# Fitting a nanobody to a VOC domain-containing protein

The site on this VOC domain-containing protein from Actinomycetes posed a mixed chemical problem. Its helices set leucines and alanine, which favor burial, beside aspartate, glutamate and arginine, which need water or polar partners. A nanobody had to accommodate both.

Target sequence: MRIRQTIVVLDAPDLAAESAFWAGLLDGEVHAGGDWHYVSFDAGWQIGIQPAPDFVPPEWPGEGPRQQQQIHLDFYVDDLDEGRERVLALGGRLLQPAADPTVPDRFDVYADPAGHPFCLCVASGEAGATTEPPRRLSVGRRRGAALDGSAAAVP

Starting nanobody: QVQLQESGGGLVQAGGSLRLSCAASGSISSSSVMGWYRQAPGKEREFVATIIGSGKTYYADSVKGRFTISRDNAKNTVYLQMNSLKPEDTAVYYCAVIDFPGRGSYDYSEYWGQGTQVTVSS

Here is the predicted structure of the unmutated complex.
Amino acid sequence: MRIRQTIVVLDAPDLAAESAFWAGLLDGEVHAGGDWHYVSFDAGWQIGIQPAPDFVPPEWPGEGPRQQQQIHLDFYVDDLDEGRERVLALGGRLLQPAADPTVPDRFDVYADPAGHPFCLCVASGEAGATTEPPRRLSVGRRRGAALDGSAAAVP
Amino acid sequence: QVQLQESGGGLVQAGGSLRLSCAASGSISSSSVMGWYRQAPGKEREFVATIIGSGKTYYADSVKGRFTISRDNAKNTVYLQMNSLKPEDTAVYYCAVIDFPGRGSYDYSEYWGQGTQVTVSS
């Protein structure tokens, strides 16, 4: 079996807001000609936006029996400050800042317009021999956010 | 403490133009996100345009090609040039600023103006 196309599909109640966000954040192109919106990227993968008028956004950080995050996206980027500016300019929301912004391996947690949590990350090891950034699957396991201790662990 | 003052709203005929201005009193960083939102009667506030510290701009689809956002960092002022105005552009327009004290800082403040009325007659 050979994979010929990868599409990450997000449910959203507002297709235009969701597709404009991902296209603006990641420098993609919106395709809005059908019942769904798609965002294509130069790397060849896509984000699909499925209409979900009854969508219930995940609660993040989640502490109760409410809708939990099941899947999230991590993006390793060159500039977290510009990433934050883009997210906020496009109608996203900061959920959790990096615990220590001075460390080389760090991440921010955001919500997109539909409320899907995702991360922008940077990794250490920027040198001529640097390989791919590490995958940050543990983002959802941080507990008791440092600021006031009221925040739950990231799902 | 930052205060935002909008100006340039008013009544205009369809097809006409207006230029909105928003001056920020106090100090804001060159990394601030500045933007315009609007709210028509009985509707939720909606995104119109933003400009980030690098000068990159974003527009709602409904205004692309008709509206242009710009900023003057020396004057702490954001502008919205609105051309080819339509009756559906009738709303209260709000200036917004997300101000970061510097690079690597997660302390930010969100400021909103009081709004300026734009009315486009058919």

Nothing was tested in the laboratory; all structures and effects on binding were computed. Numbering runs sequentially along each chain, without an antibody scheme. Every replacement was in the binder, and each mutant was compared with the reference, the best design up to then.

## 1. Positions 100 and 103

In CDR3, phenylalanine 100 to tyrosine accompanied arginine 103 to asparagine. Phe100 had rested against target Arg84, Glu85 and Leu88, while Arg103 formed salt bridges with target Asp79 and Asp81.

The predicted complex was far looser than the reference's. No reliable pose emerged. Neutral asparagine cannot form salt bridges, a plausible cost, though the added hydroxyl may also have mattered.

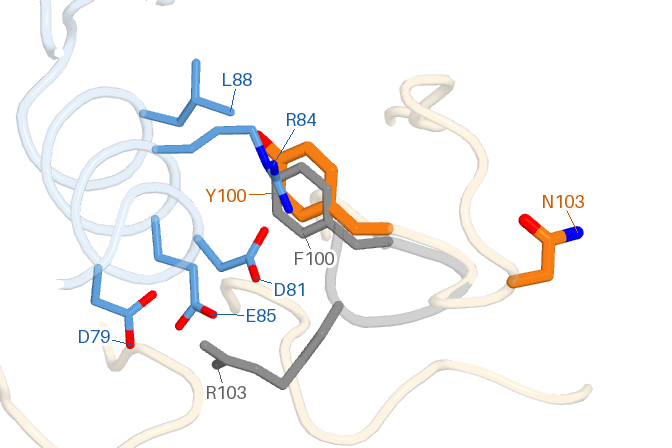
Phenylalanine 100 to tyrosine and arginine 103 to asparagine near target Asp79, Asp81 and Leu88, with old side chains gray, new ones orange and target residues blue. Each close-up shows one of several predicted models, with close polar atoms joined by dashes; some don't hold up in repeat predictions, and the text doesn't count them.

## 2. Positions 50 and 56

CDR2 received threonine 50 to valine and lysine 56 to glutamate. Thr50 had touched target Ala89 and hydrogen-bonded to its backbone; Lys56 paired with target Asp27 but lay against the like-charged Arg86.

The mutant was predicted to roughly match the reference, which stayed. Val50 kept only the packing, and Glu56 approached target Glu82, another like charge. Binder Tyr37 picked up a bond to the Ala89 backbone, perhaps compensating.

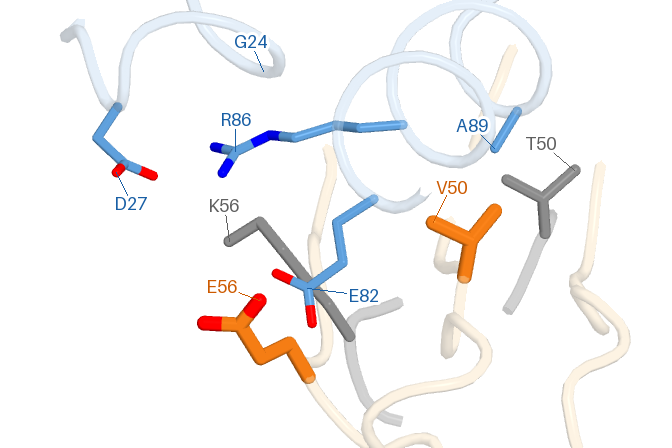
Threonine 50 to valine and lysine 56 to glutamate, with target Asp27, Glu82, Arg86 and Ala89.

## 3. Positions 33 and 50

Valine 33 to isoleucine, in CDR1, joined threonine 50 to serine. Val33 had contacted target Glu85 and Ala89, and Thr50 held the Ala89 backbone.

The model indicated improved binding, and this mutant became the reference. Ile33 additionally reached target Leu88, Ser50 preserved the hydrogen bond, and binder Phe47 settled against target Ala89 and Leu90. Better nonpolar coverage probably outweighed losses that included Lys56's salt bridge.

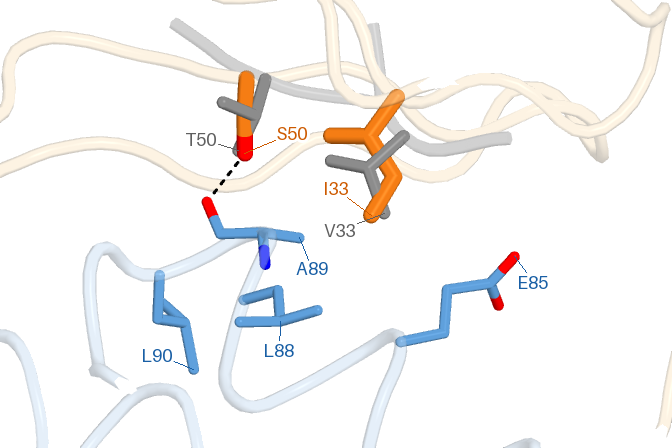
Valine 33 to isoleucine and threonine 50 to serine, beside target Glu85, Leu88, Ala89 and Leu90.

## 4. Positions 52 and 106

Isoleucine 52 to leucine came with tyrosine 106 to phenylalanine. Ile52 had touched target Glu85; Tyr106 lay against target Arg84, Pro97 and Asp108, hydrogen-bonding to the aspartate.

The modelled complex was much looser, and its pose uncertain. Phenylalanine lacks the hydroxyl that could satisfy Asp108, making it the likelier culprit.

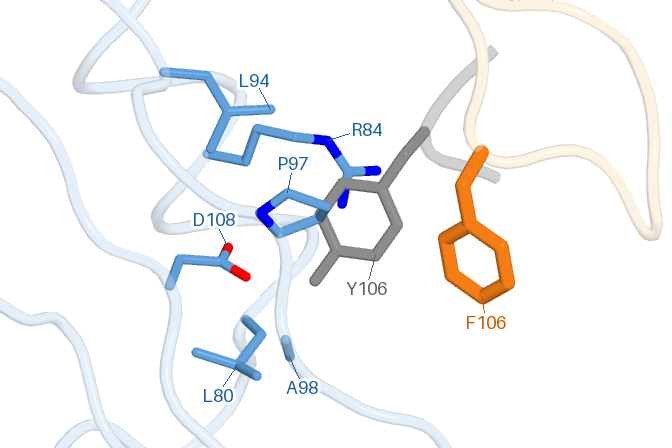
Tyrosine 106 to phenylalanine, near target Arg84, Pro97 and Asp108.

## 5. Positions 50 and 106

Serine 50 to tyrosine and tyrosine 106 to leucine altered the residues hydrogen-bonded to target Ala89 and Asp108, respectively.

The reference remained by far the better predicted binder. The mutant could not be placed confidently. Tyr50 may have crowded the helix, while Leu106 offered neither ring nor hydroxyl.

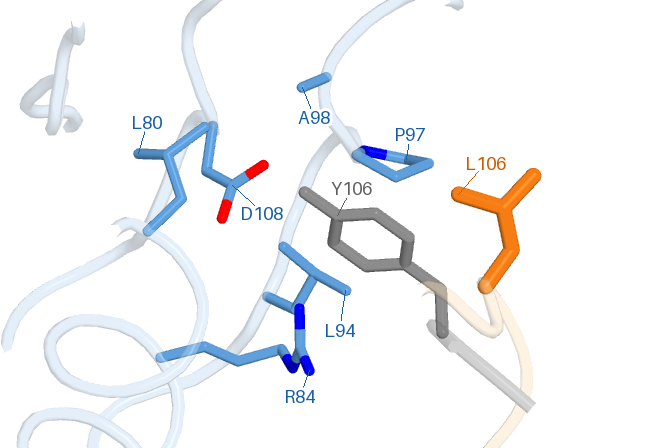
Tyrosine 106 to leucine, near target Arg84, Pro97 and Asp108.

## 6. Positions 31 and 58

This mutant combined serine 31 to tyrosine with tyrosine 58 to phenylalanine. Ser31, in CDR1, had grazed target Glu85; Tyr58, in CDR2, covered target Arg86, Ala89 and Leu90.

The model indicated severely impaired binding. Without a dependable pose, neither added bulk at 31 nor the missing hydroxyl at 58 could be singled out.

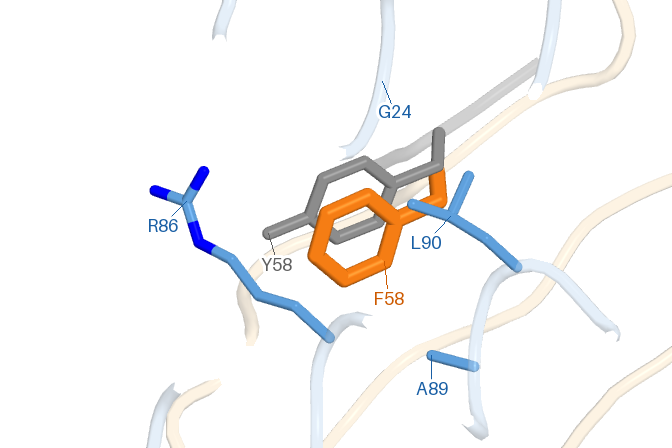
Tyrosine 58 to phenylalanine, with target Gly24, Arg86, Ala89 and Leu90.

## 7. Positions 104 and 106

Glycine 104 to histidine accompanied tyrosine 106 to valine. The Gly104 backbone had bonded to target Asp81, and Tyr106 to target Asp108.

The complex was expected to be far looser. No convincing arrangement appeared. Glycine permits backbone shapes that other residues resist, so histidine may have distorted CDR3 while valine removed a polar anchor.

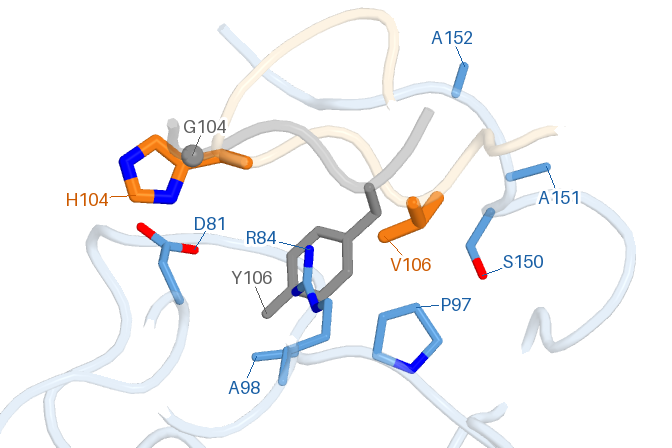
Glycine 104 to histidine and tyrosine 106 to valine, with target Asp81, Arg84 and Pro97.

## 8. Positions 33 and 106

Isoleucine 33 to alanine was paired with tyrosine 106 to phenylalanine. Ile33 had spanned target Glu85, Leu88 and Ala89; Tyr106 engaged target Arg84, Pro97 and Asp108.

The reference was predicted to bind much better. The mutant's placement was unresolved, but it plausibly lost both nonpolar coverage and a hydrogen bond.

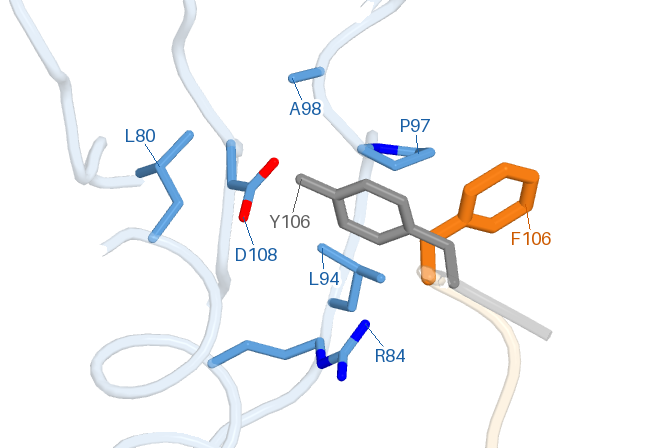
Tyrosine 106 to phenylalanine, among target Leu80, Arg84, Leu94 and Asp108.

## 9. Positions 31 and 104

Serine 31 to threonine came with glycine 104 to serine. Ser31 had brushed target Glu85, and Gly104 bonded to target Asp81.

Modelled binding was impaired, so the reference stood. Thr31 remained peripheral, but Ser104 made no lasting contact, and neighboring Arg103 lost its salt bridges to target Asp79 and Asp81. This suggested that glycine helped position the arginine.

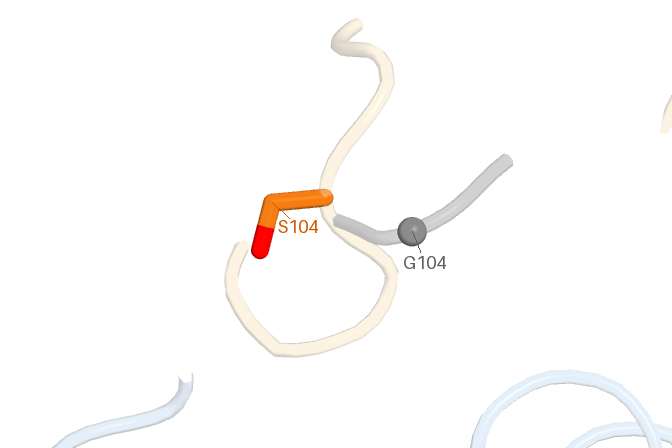
Glycine 104 to serine, with no target residue near enough to draw.

## 10. Positions 33 and 58

Isoleucine 33 to valine joined tyrosine 58 to asparagine. Ile33 had contacted target Glu85, Leu88 and Ala89, and Tyr58 target Arg86, Ala89 and Leu90.

The predicted complex was far looser, with no trustworthy pose. Valine had been tolerated in the starting design, so suspicion fell mainly on losing the broad ring at 58.

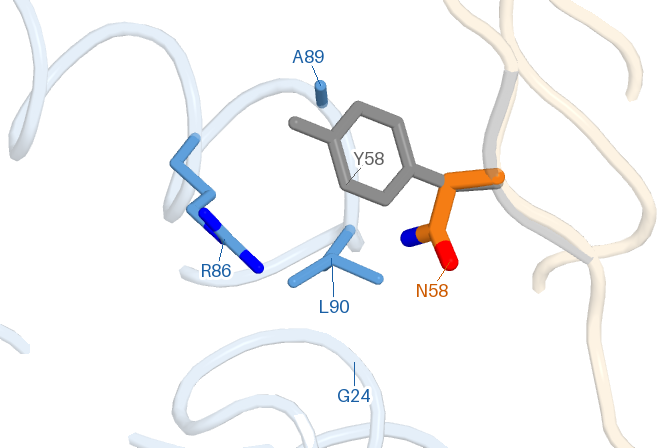
Tyrosine 58 to asparagine, beside target Arg86, Ala89 and Leu90.

## 11. Positions 52 and 106

Isoleucine 52 to tyrosine and tyrosine 106 to phenylalanine changed residues touching target Glu85 and Asp108, respectively.

The reference kept a large predicted advantage. The mutant found no assured position. Bulk at 52 might have hurt, but the missing hydroxyl at 106 was a recurring suspect.

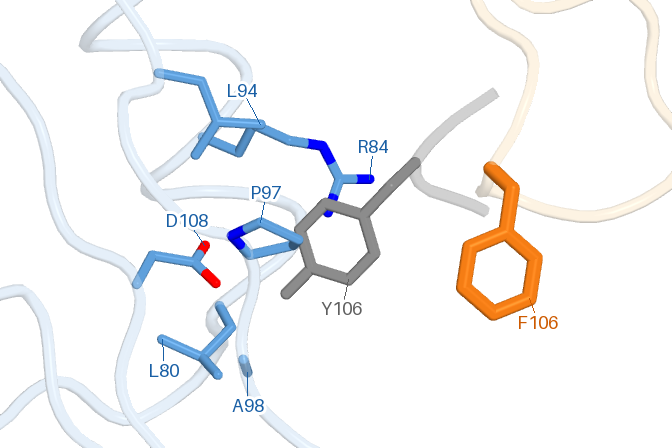
Tyrosine 106 to phenylalanine, with target Pro97, Ala98 and Asp108.

## 12. Positions 58 and 105

Tyrosine 58 to phenylalanine accompanied serine 105 to glutamine. Tyr58 had covered target Arg86, Ala89 and Leu90; the Ser105 backbone bonded to target Arg84.

Computed binding fell sharply, and the pose was unclear. Phe58 had now fared badly with different partners, hinting that the hydroxyl mattered, although glutamine could have disturbed CDR3.

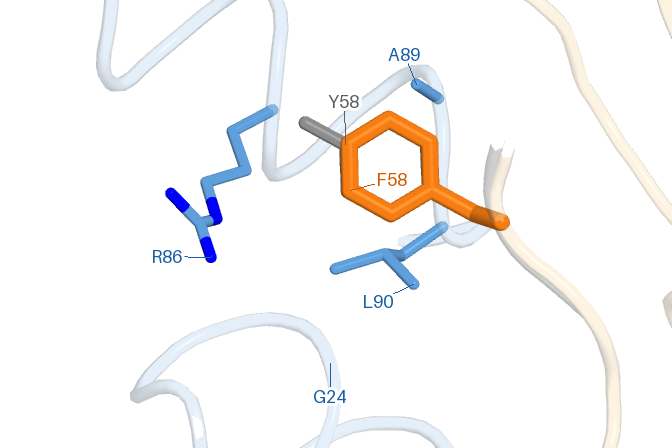
Tyrosine 58 to phenylalanine, near target Gly24, Arg86 and Leu90.

## 13. Positions 52 and 100

Isoleucine 52 to leucine joined phenylalanine 100 to methionine. The old residues had touched target Glu85 and Leu88, respectively.

The complex was predicted to be tighter, and this mutant became the reference. Both contacts persisted, and binder Tyr58 gained target Gly24 while Phe47 left Ala89. Flexible methionine may have fitted Leu88 better, though neither replacement was isolated. Leu52 was evidently tolerable here, strengthening the case against Phe106 in mutant 4.

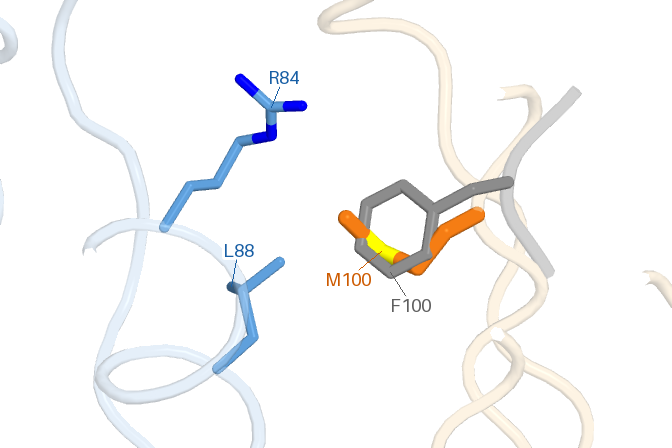
Phenylalanine 100 to methionine, with target Arg84 and Leu88.

## 14. Positions 31 and 111

Serine 31 to arginine came with tyrosine 111 to histidine. Ser31 had skimmed target Glu85; Tyr111, in CDR3, had no stable target contact.

The mutant was predicted to outperform the reference and replaced it. Arg31 still only grazed Glu85, and His111 remained unengaged, so contacts did not explain the gain. Longer-range attraction to the acidic surface was one possibility.

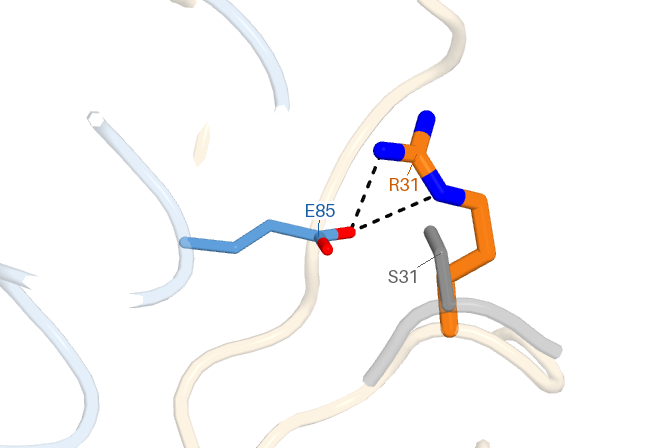
Serine 31 to arginine, near target Glu85.

## 15. Positions 106 and 109

Tyrosine 106 to phenylalanine was combined with serine 109 to alanine. Tyr106 had engaged target Arg84, Pro97 and Asp108, whereas Ser109 made no steady contact.

The model indicated greatly impaired binding, and the reference stayed. Phe106 moved onto target residues Ala98 through Pro101, and binder Tyr58 lost its contacts with target Arg86, including a hydrogen bond. With Ala109 also away from the target, the likeliest explanation was that the hydroxyl had held the ring at 106 in place.

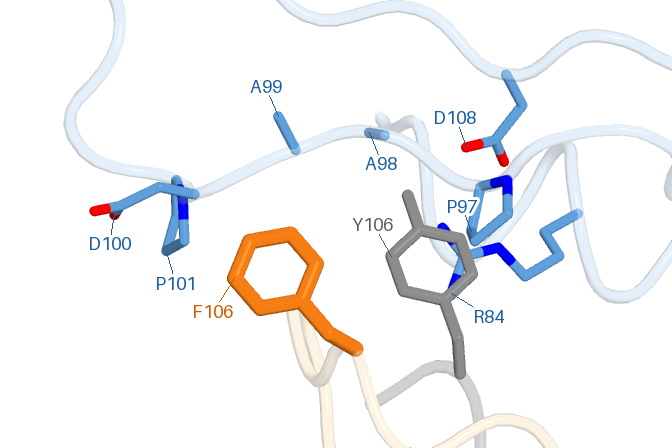
Tyrosine 106 to phenylalanine, with target Arg84, Pro97 through Pro101, and Asp108.

## 16. Positions 50 and 58

Serine 50 to isoleucine accompanied tyrosine 58 to threonine. Ser50 had bonded to the target's Ala89 backbone; Tyr58 covered target Gly24, Arg86, Ala89 and Leu90 and hydrogen-bonded to Arg86.

The modelled complex was looser than the reference's. The pose shifted, and Ile50 touched Ala89 and Leu90 without a hydrogen bond. Thr58 kept the Arg86 bond but packed only against Gly24, while binder Met100 left target Leu88. A hydroxyl alone apparently could not substitute for tyrosine.

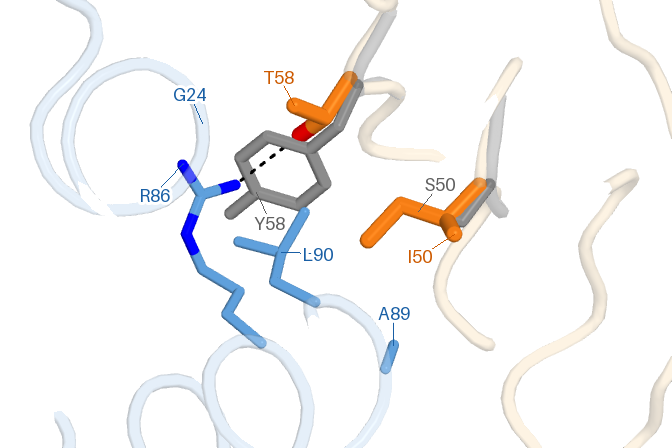
Serine 50 to isoleucine and tyrosine 58 to threonine, with target Gly24, Arg86, Ala89 and Leu90.

## What the predictions favored

Mutant 14 was the best overall, predicted to bind far better than the start, with a moderately confident interface. It carried Arg31, Ile33, Ser50, Leu52, Met100 and His111.

Final sequence: QVQLQESGGGLVQAGGSLRLSCAASGSISSRSIMGWYRQAPGKEREFVASILGSGKTYYADSVKGRFTISRDNAKNTVYLQMNSLKPEDTAVYYCAVIDMPGRGSYDYSEHWGQGTQVTVSS

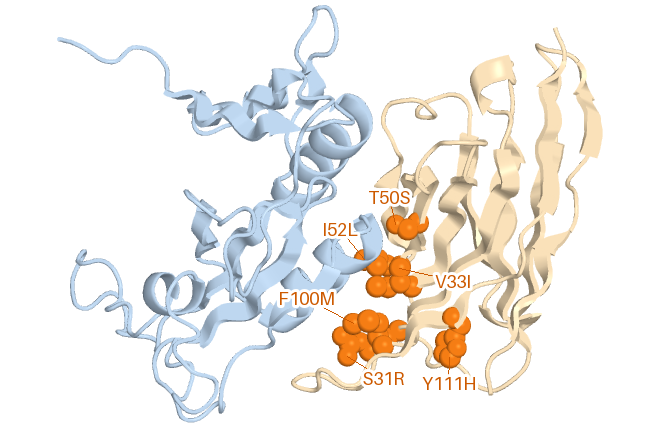
The final complex, with the target pale blue, the binder pale orange and changed side chains as orange spheres.

The predictions favored nonpolar side chains over the target's helix, with binder Ile33, Ile98 and Met100 on Leu88 and Phe47 on Leu90. A small serine at binder position 50 suited the Ala89 backbone, though its hydrogen bond seemed dispensable in the valine mutant.

Around that patch, they favored binder Arg103 against target Asp79 and Asp81, glycine at 104, and tyrosines at 58 and 106, offering both ring and hydroxyl toward target Arg86 and Asp108. Replacements always came in pairs, so individual effects remained inferences. The changes to avoid were replacing either tyrosine, adding a side chain at 104 and, more tentatively, removing the charge at 103 or putting a bulky residue at 50.